# Sequence variants of a 74-residue minibinder against yeast Prp3

## The starting design and how it sits

The target is the U4/U6 small nuclear ribonucleoprotein Prp3 from *Saccharomyces cerevisiae*, a spliceosome component; the chain used here may be one domain of it.

Target sequence: GAMVVKDQVDLRKRKHLEENERRHEDAIKRRKEAVNMNVEKPTVYHCKVFQFKNLQNPKIRFKLKMNSKELSLKGLCLRIRDDGPGIIIVVGNEKSCKFYENLVMKRIKWNEDFELHTNTGDIKMDMHNNSISKTWEGYLQDCKFKGWFMKVCNDQDSLLRTLGQFDSEHFYSPVQT

Starting binder sequence: DRRRLRRRARRVIQDLLDFLDQEIEETGNPDDPRARLDTRKRVLRNIDPDDPGERRERRRKRRAYRLLRRAFRR

Predicted starting complex, target first:
Amino acid sequence: GAMVVKDQVDLRKRKHLEENERRHEDAIKRRKEAVNMNVEKPTVYHCKVFQFKNLQNPKIRFKLKMNSKELSLKGLCLRIRDDGPGIIIVVGNEKSCKFYENLVMKRIKWNEDFELHTNTGDIKMDMHNNSISKTWEGYLQDCKFKGWFMKVCNDQDSLLRTLGQFDSEHFYSPVQT
Amino acid sequence: DRRRLRRRARRVIQDLLDFLDQEIEETGNPDDPRARLDTRKRVLRNIDPDDPGERRERRRKRRAYRLLRRAFRR
Repeated sequence: GAMVVKDQVDLRKRKHLEENERRHEDAIKRRKEAVNMNVEKPTVYHCKVFQFKNLQNPKIRFKLKMNSKELSLKGLCLRIRDDGPGIIIVVGNEKSCKFYENLVMKRIKWNEDFELHTNTGDIKMDMHNNSISKTWEGYLQDCKFKGWFMKVCNDQDSLLRTLGQFDSEHFYSPVQT
Repeated sequence: DRRRLRRRARRVIQDLLDFLDQEIEETGNPDDPRARLDTRKRVLRNIDPDDPGERRERRRKRRAYRLLRRAFRR
């Protein structure tokens, strides 16, 4: 039979709940104002969050960026140094988010080895231990992202600060071991 | 409609250029124009669409890749 799967991130549930309550209160206020003047429908954004162990493969980075632009998705991709773990957030309509999930979870082979051309020659990159997971999906009442961008952060604190600019630090779960 | 196809192709080319600029920035963004051109060529080589993945998506990107490769040839 079908299994019920929680798509919640295991990090700071309390912060997430508090932020959701604030957003809920704002949505109620806007609804009351729309009733008083004219009916205004709330905007609902679909959101999906993924985490990876490594994103050194430029073909994967290319696919992530080009598809986010083609699907008009907002969000980001952050990683800790070039060779470290990171997070992908996409926000948009249901169809685009489902397409992107299929790309990330099914079409991209995260554990596939690749060859990298560098200034000093060609390097074969072993990705045996690479992986991807979908860590959260849901709906946002408001979207803080203006577009979709990639960034390499120097460390975990920098990654969390960048996420904090978009009220999103609670989505990141540090990689253990 | 050929006009819509041309606009879509231009968008793919612009998105590829934006990706190249992002990759250059992440690798130390050299000030020398020749070094920047060499970096662009290297990034293009690393994303070569001859990967055995999805063929339909790669045809448009392959055309954009070829156009940029020719444009970088001087």

No measured affinities underlie any statement about binding below; structures and outcomes alike are computed predictions.

The binder uses helix 1, helix 2 and the loop after helix 2. The target offers helical residues rich in lysine and arginine around two exposed nonpolar side chains, Phe62 and Met66, and strand residues that include His117 and Val152.

In helix 1, binder Leu16 and Phe19 rest against target Phe62, Asp15 lies along target Met66 and Lys69, and Gln22 hydrogen-bonds to target Lys65. Glu23 and Glu26 form salt bridges with target Arg61 and Arg79. In helix 2, Arg42, Arg45 and Asn46 gather around target His117. In the loop, Ile47 covers target Pro58 and Phe62, and Asp51 pairs with target Lys63. This design is the first baseline.

## Alanine in place of Glu23, tyrosine in place of Asp51, asparagine in place of Arg60

On the matter of these three mutations together, predicted binding suffers badly, and the baseline stands. Glu23 and Asp51 each hold a salt bridge, to target Arg61 and Lys63; Arg60, in helix 3, has no steady target contact. The variant's placement is too uncertain to read new contacts. Losing two negative charges facing a basic surface plausibly hurts, but the shares of the three mutations cannot be separated.

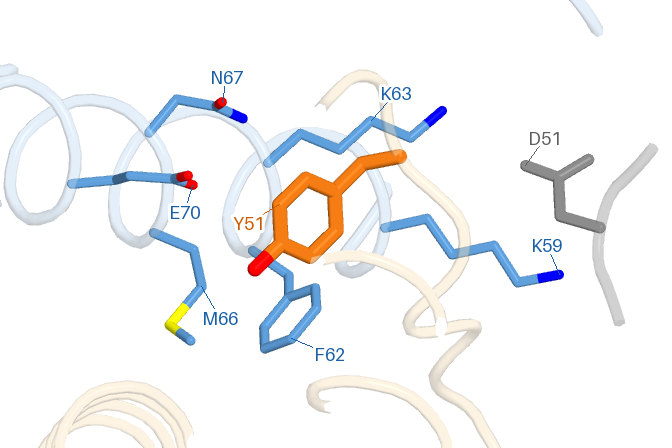
Tyrosine in place of binder Asp51 (old side chain gray, new one orange, target residues blue), laid onto the earlier pose near target Lys59, Phe62, Lys63, Met66, Asn67 and Glu70. Dashes in these pictures mark polar contacts in a single prediction; some don't hold up in repeat predictions, and the text doesn't count them.

## Alanine in place of Glu23

The predicted binding call for this mutation against the target is a large loss, so Glu23 stays. In the baseline its carboxylate pairs with target Arg61 from the middle of helix 1. Alanine has no charge to offer that arginine, which probably contributes to the loss. Again the modelled complex does not settle into a reliable arrangement. This mutation alone is enough for a large predicted loss, which leaves the other two changes of the previous variant unjudged.

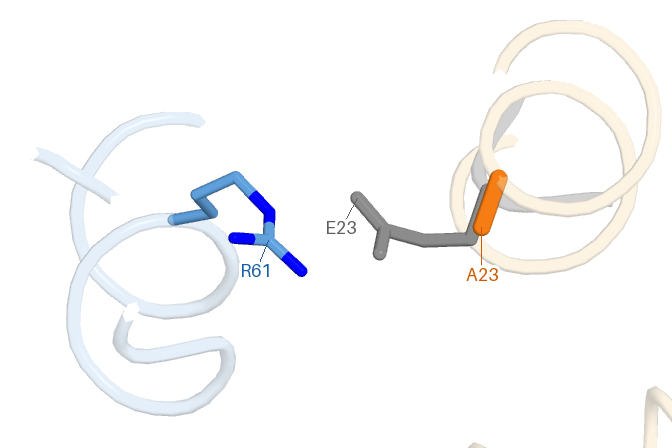
Alanine in place of binder Glu23, laid onto the earlier pose beside target Arg61.

## Proline in place of Asp15, tyrosine in place of Phe19, histidine in place of Asn46

Taken together, these mutations appear, by prediction, to disfavor binding strongly; none is kept. Asp15 lies against target Met66 and Lys69, Phe19 against target Arg61, Phe62 and Lys65, and Asn46 against target Pro58 and His117, with a side-chain hydrogen bond to the backbone of His117. The new contacts cannot be read with confidence. Proline tends to disrupt a helix when placed within one, a likely source of harm, though the set does not isolate it.

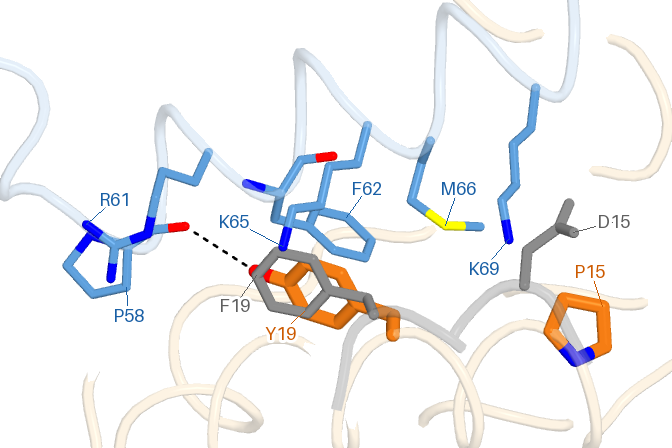
Tyrosine in place of binder Phe19 and proline in place of Asp15, near target Pro58, Arg61, Phe62, Lys65, Met66 and Lys69.

## Phenylalanine in place of Val12

Consequence of this mutation for complex formation with the target, as predicted: a gain. The variant becomes the new baseline. Val12, near the start of helix 1, only grazes target Met66. Phe12 lies against both Met66 and Phe62, and elsewhere binder Asp50 gains a salt bridge with target Lys59. The larger aromatic side chain likely covers more of the target's nonpolar patch.

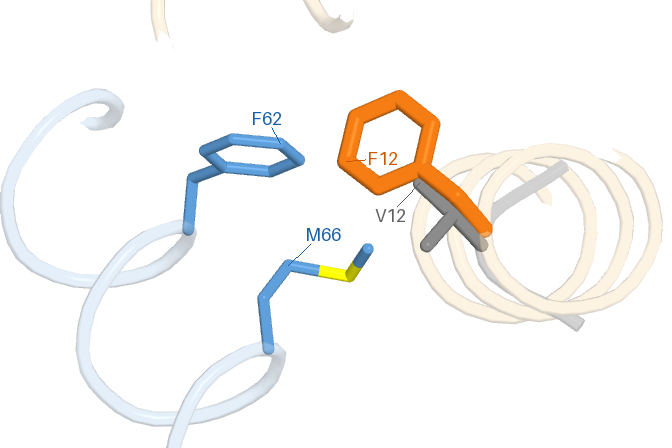
Phenylalanine in place of binder Val12, near target Phe62 and Met66.

## Glycine in place of Pro52

With this mutation, the binder is expected to bind more tightly, and glycine is carried forward. Pro52, in the loop after helix 2, has no steady target contact; Gly52 comes just within reach of target Arg107. Arg11 gains a hydrogen bond to the backbone of target Lys69, while Arg42 loses its contacts with target His117, Thr118 and Asn119. Glycine's small size may let the loop sit closer, but the mixed contacts do not fully explain the gain.

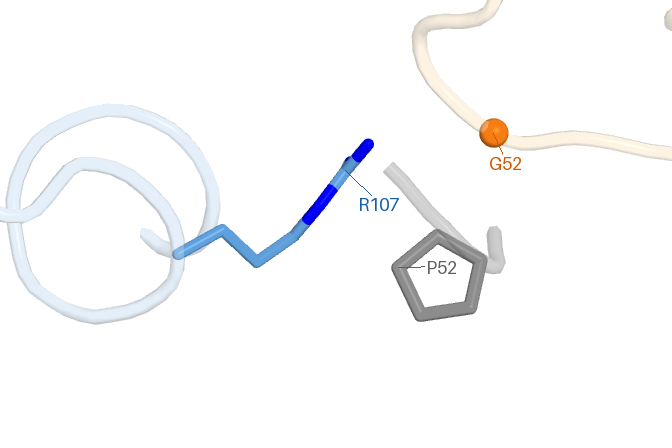
Glycine in place of binder Pro52, with the old binder laid onto the new pose, near target Arg107.

## Leucine in place of Glu26

Entry for the leucine variant at position 26. Predicted verdict: improved binder, and the new baseline. Glu26, toward the end of helix 1, forms a salt bridge with target Arg79 and touches target Val152. Leu26 gives up the charge pair and keeps the valine. Asp51 now also rests against target Phe62 and Met66, and Arg42 hydrogen-bonds to target Asn119, although Gln22 loses its bond to the backbone of Met150. A nonpolar side chain probably suits Val152 better than a charged one.

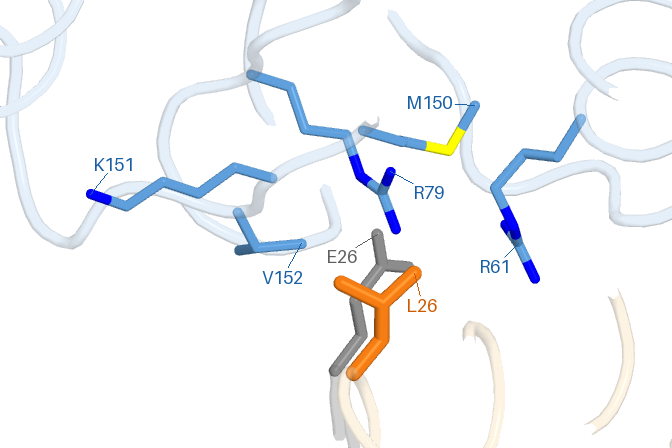
Leucine in place of binder Glu26, near target Arg61, Arg79, Met150, Lys151 and Val152.

## Aspartate in place of Glu54

On the matter of this mutation, predicted binding suffers, and Glu54 is retained. Neither the old nor the new loop side chain steadily touches the target, and both are negative. The pose nevertheless shifts: Asp51 leaves target Phe62 and Met66, loses its backbone hydrogen bond to Asn67, and instead meets Lys63 and Arg107. Losing the Asp51 contacts may underlie the result, but why so small a shortening moves the pose is not evident.

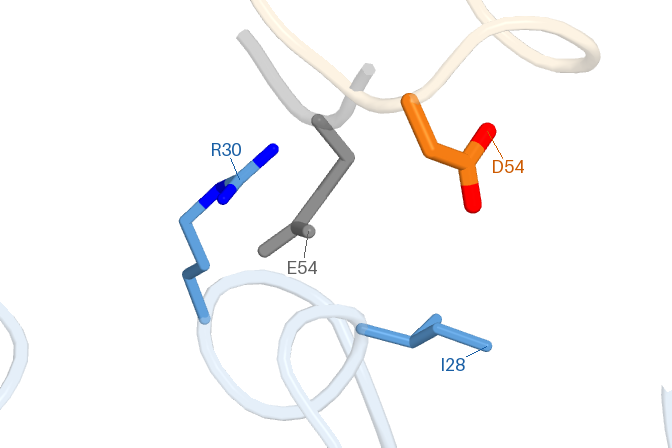
Aspartate in place of binder Glu54, with the old binder laid onto the new pose, near target Ile28 and Arg30.

## Lysine in place of Asp48

The predicted binding call for this mutation against the target is a large loss, and the baseline is unchanged. Asp48, in the loop after helix 2, lies at the edge of target Lys59 and Phe62. Lys48 stays only marginally near Lys59, where two positive charges would be expected to repel. In the shifted pose, Gln22 also leaves target Lys65 and Asp51 leaves target Phe62.

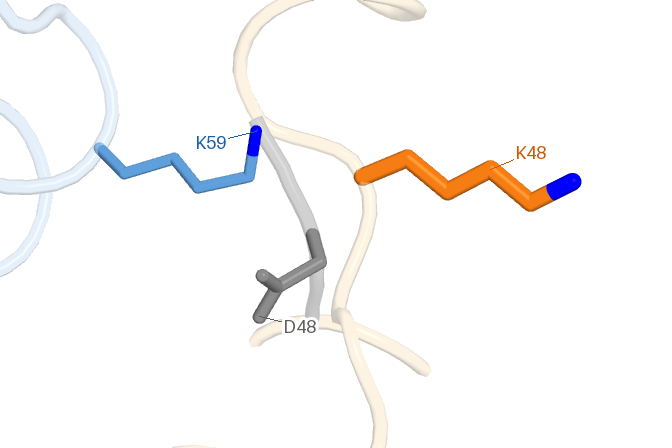
Lysine in place of binder Asp48, near target Lys59.

## Leucine in place of Glu57

Taken on its own, this mutation appears, by prediction, to disfavor binding strongly, and Glu57 stays. This helix 3 position has no steady target contact before or after. The pose shifts, bringing Arg8 into a salt bridge with target Glu70 but costing Asp51 its contacts with target Phe62 and Met66 and its backbone hydrogen bond to Asn67. Those losses fit the outcome, yet its size is not explained by the contacts.

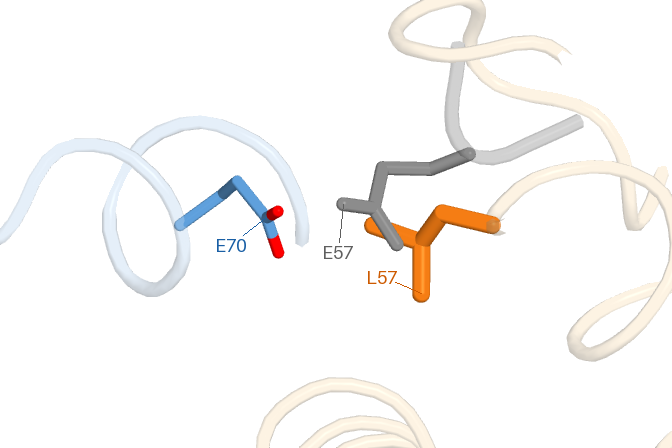
Leucine in place of binder Glu57, with the old binder laid onto the new pose, near target Glu70.

## Aspartate in place of Leu5, isoleucine in place of Leu16, leucine in place of Arg42

Consequence of these three mutations for complex formation with the target, as predicted: a gain. All three enter the new baseline. Position 5, early in helix 1, touches no target residue steadily. Ile16 keeps the contact of Leu16 with target Phe62. In helix 2, Leu42 still lies against target His117 and Thr118 but gives up the hydrogen bond of Arg42 to Asn119. Removing a positive charge near a basic target may help, but no single mutation can be credited.

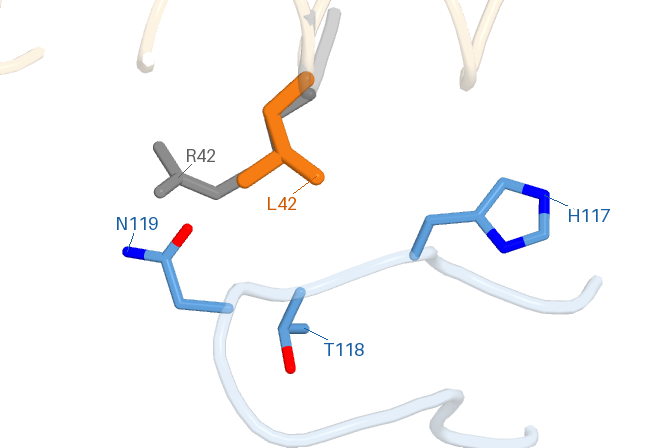
Leucine in place of binder Arg42, with the old binder laid onto the new pose, near target His117, Thr118 and Asn119.

## Arginine in place of Asp21, aspartate in place of Gln22, aspartate in place of Glu54

With these mutations, the binder is expected to bind less tightly, and none is adopted. Asp22 replaces the hydrogen bond and packing of Gln22 at target Lys65 with a salt bridge; positions 21 and 54 have no steady contact. Phe12 leaves target Met66, Asp15 leaves Lys69 and Leu42 leaves His117, while Phe19 gains Met66. The new charge pair evidently does not offset the rest. Aspartate at 54 already scored as a predicted loss in an earlier baseline, so the blame remains shared.

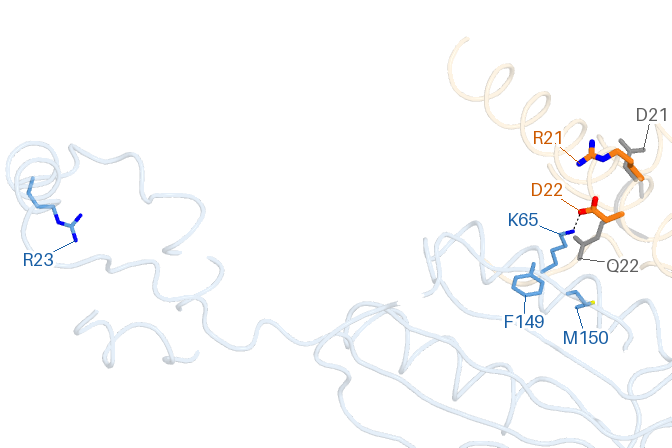
Aspartate in place of binder Gln22 and arginine in place of Asp21, near target Arg23, Lys65, Phe149 and Met150.

## Alanine in place of Thr27

Entry for the alanine variant at position 27. Predicted verdict: severely impaired binder, so Thr27 remains. Located at the end of helix 1, neither side chain steadily meets the target. The shifted pose separates Phe12 from target Phe62, and Asn46 and Asp48 from target Lys59, while Glu54 comes near the like-charged target Glu70. These changes fit a loss, but nothing at position 27 itself shows why they occur.

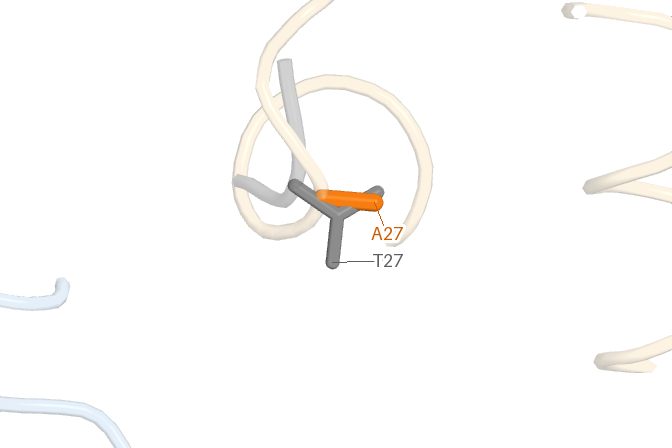
Alanine in place of binder Thr27, with no target residue close enough to be drawn.

## Lysine in place of Asp48, in the current baseline

On the matter of this mutation in the updated background, predicted binding again suffers badly, and Asp48 stays. Asp48 now lies firmly against target Lys59; Lys48 only skirts it. Phe12 loses target Phe62, and Asp51 loses both Phe62 and Met66. As before, like charges facing each other at Lys59 are the likely problem.

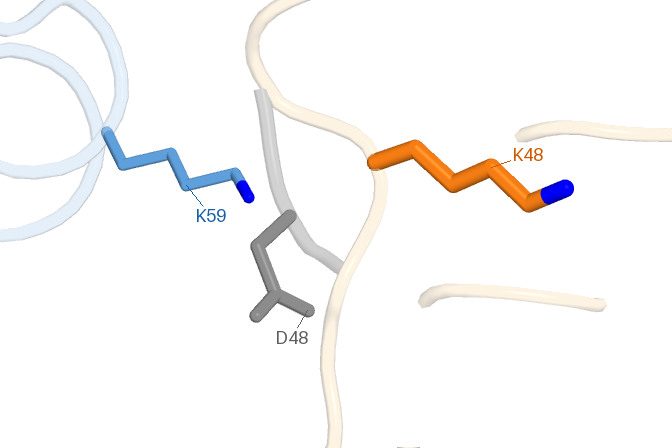
Lysine in place of binder Asp48 in the updated background, near target Lys59.

## Methionine in place of Val43

The predicted binding call for this mutation against the target is no appreciable change, so the baseline keeps valine. Position 43, in helix 2, has no steady target contact with either residue. The pose shifts modestly in its contacts: Glu23 rests against target Arg61, Gln22 leaves Lys65, and Arg58 comes near the like-charged Arg107. Exchanging one nonpolar side chain for another away from the target is consistent with a neutral result.

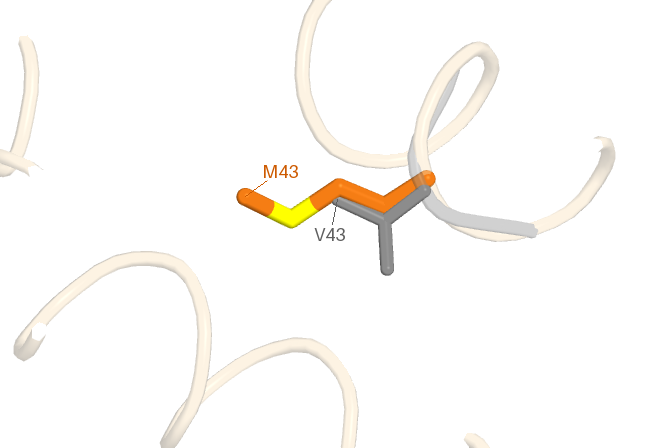
Methionine in place of binder Val43, with the old binder laid onto the new pose and no target residue close enough to be drawn.

## Glutamine in place of Asp18, isoleucine in place of Leu26, histidine in place of Leu42

Taken together, these mutations appear, by prediction, to disfavor binding strongly, and none is kept. Gln18 loses the salt bridge of Asp18 with target Lys69. Ile26 keeps target Val152 but not Met150 or Lys151, and His42 keeps Thr118 but not His117. Phe12 also leaves target Phe62. Lost charge pairing and nonpolar contact probably both matter, in proportions this variant cannot show.

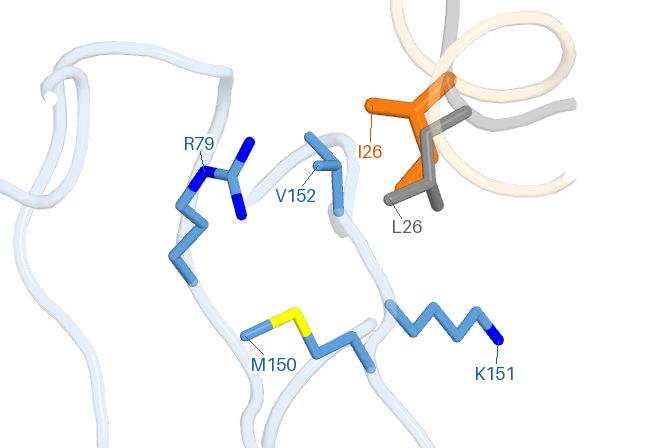
Isoleucine in place of binder Leu26, near target Arg79, Met150, Lys151 and Val152.

## Aspartate in place of Glu54, in the current baseline

With this mutation in the updated background, the binder is again expected to bind less tightly, and Glu54 stays. The position still has no steady target contact. Arg45 gains a hydrogen bond to the backbone of target Thr118, but Phe12 loses Met66, Asp18 loses its salt bridge with Lys69, and Leu42 loses His117. These losses agree with the outcome; how position 54 triggers them remains unclear.

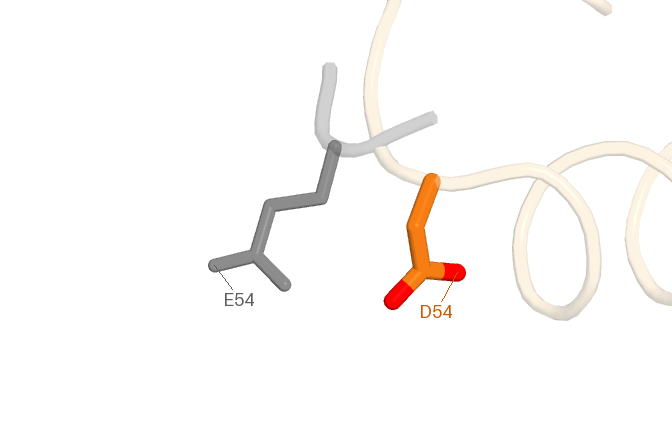
Aspartate in place of binder Glu54 in the updated background, with the old binder laid onto the new pose and no target residue close enough to be drawn.

## Tryptophan in place of Gly52

Entry for the tryptophan variant at position 52. Predicted verdict: impaired binder, and glycine stays. Gly52 makes a backbone hydrogen bond to target Arg107. Trp52 loses it and instead lies against target Phe62 and Met66, the very residues that Phe12 now leaves; Asp15 also loses Met66. Arg45 gains hydrogen bonds to target Asn119 and the backbone of Thr118. The bulky aromatic ring probably competes for a patch already well covered.

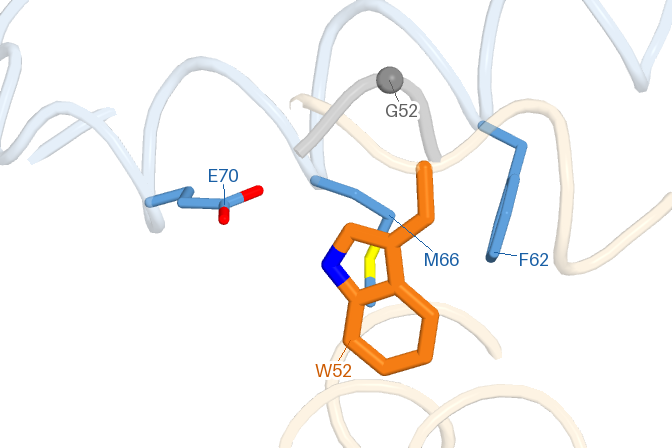
Tryptophan in place of binder Gly52, with the old binder laid onto the new pose, near target Phe62, Met66 and Glu70.

## The final design

The best predicted design is the baseline that carries Asp5, Phe12, Ile16, Leu26, Leu42 and Gly52. It is predicted to be far better than the starting design, with a confidently modelled interface.

Final binder sequence: DRRRDRRRARRFIQDILDFLDQEIELTGNPDDPRARLDTRKLVLRNIDPDDGGERRERRRKRRAYRLLRRAFRR

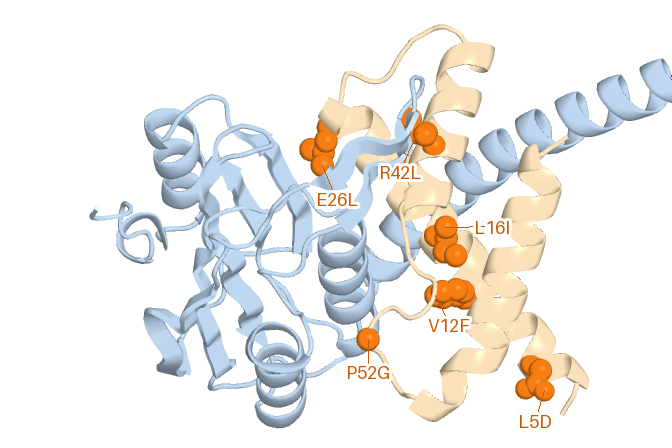
The whole final complex, with the target pale blue, the binder pale orange and the side chains that differ from the start shown as orange spheres.

## What this target wants from a binder

The predictions favor a nonpolar core set within a rim of negative charge. Position 12 wants a large aromatic side chain over target Phe62 and Met66, supported by Phe19, Ile16 and Ile47. Position 26 favors leucine, which reaches target Met150, Lys151 and Val152; isoleucine reaches less, though it was tried only alongside other changes. Leucine at 42 belongs to a favorable set, without separate proof.

Around that core, acidic side chains suit the target's basic residues. Glu23 facing Arg61 has the clearest support, since its removal alone is predicted to be very costly. Asp48 beside Lys59 should not become lysine, a large predicted loss in two backgrounds. Asp18 and Asp15, both paired with Lys69, look valuable, but their replacements came only in combinations. Charge is not always best, however: leucine outperforms glutamate at position 26 despite losing a salt bridge.

The loop needs restraint. Position 52 favors glycine over both proline and tryptophan, so added bulk there is best avoided, even when it finds nonpolar contacts. Finally, residues away from the interface still deserve care: changes at Thr27, Glu54 and Glu57 are all predicted to weaken binding for reasons the contacts do not reveal, whereas methionine at Val43 is tolerated.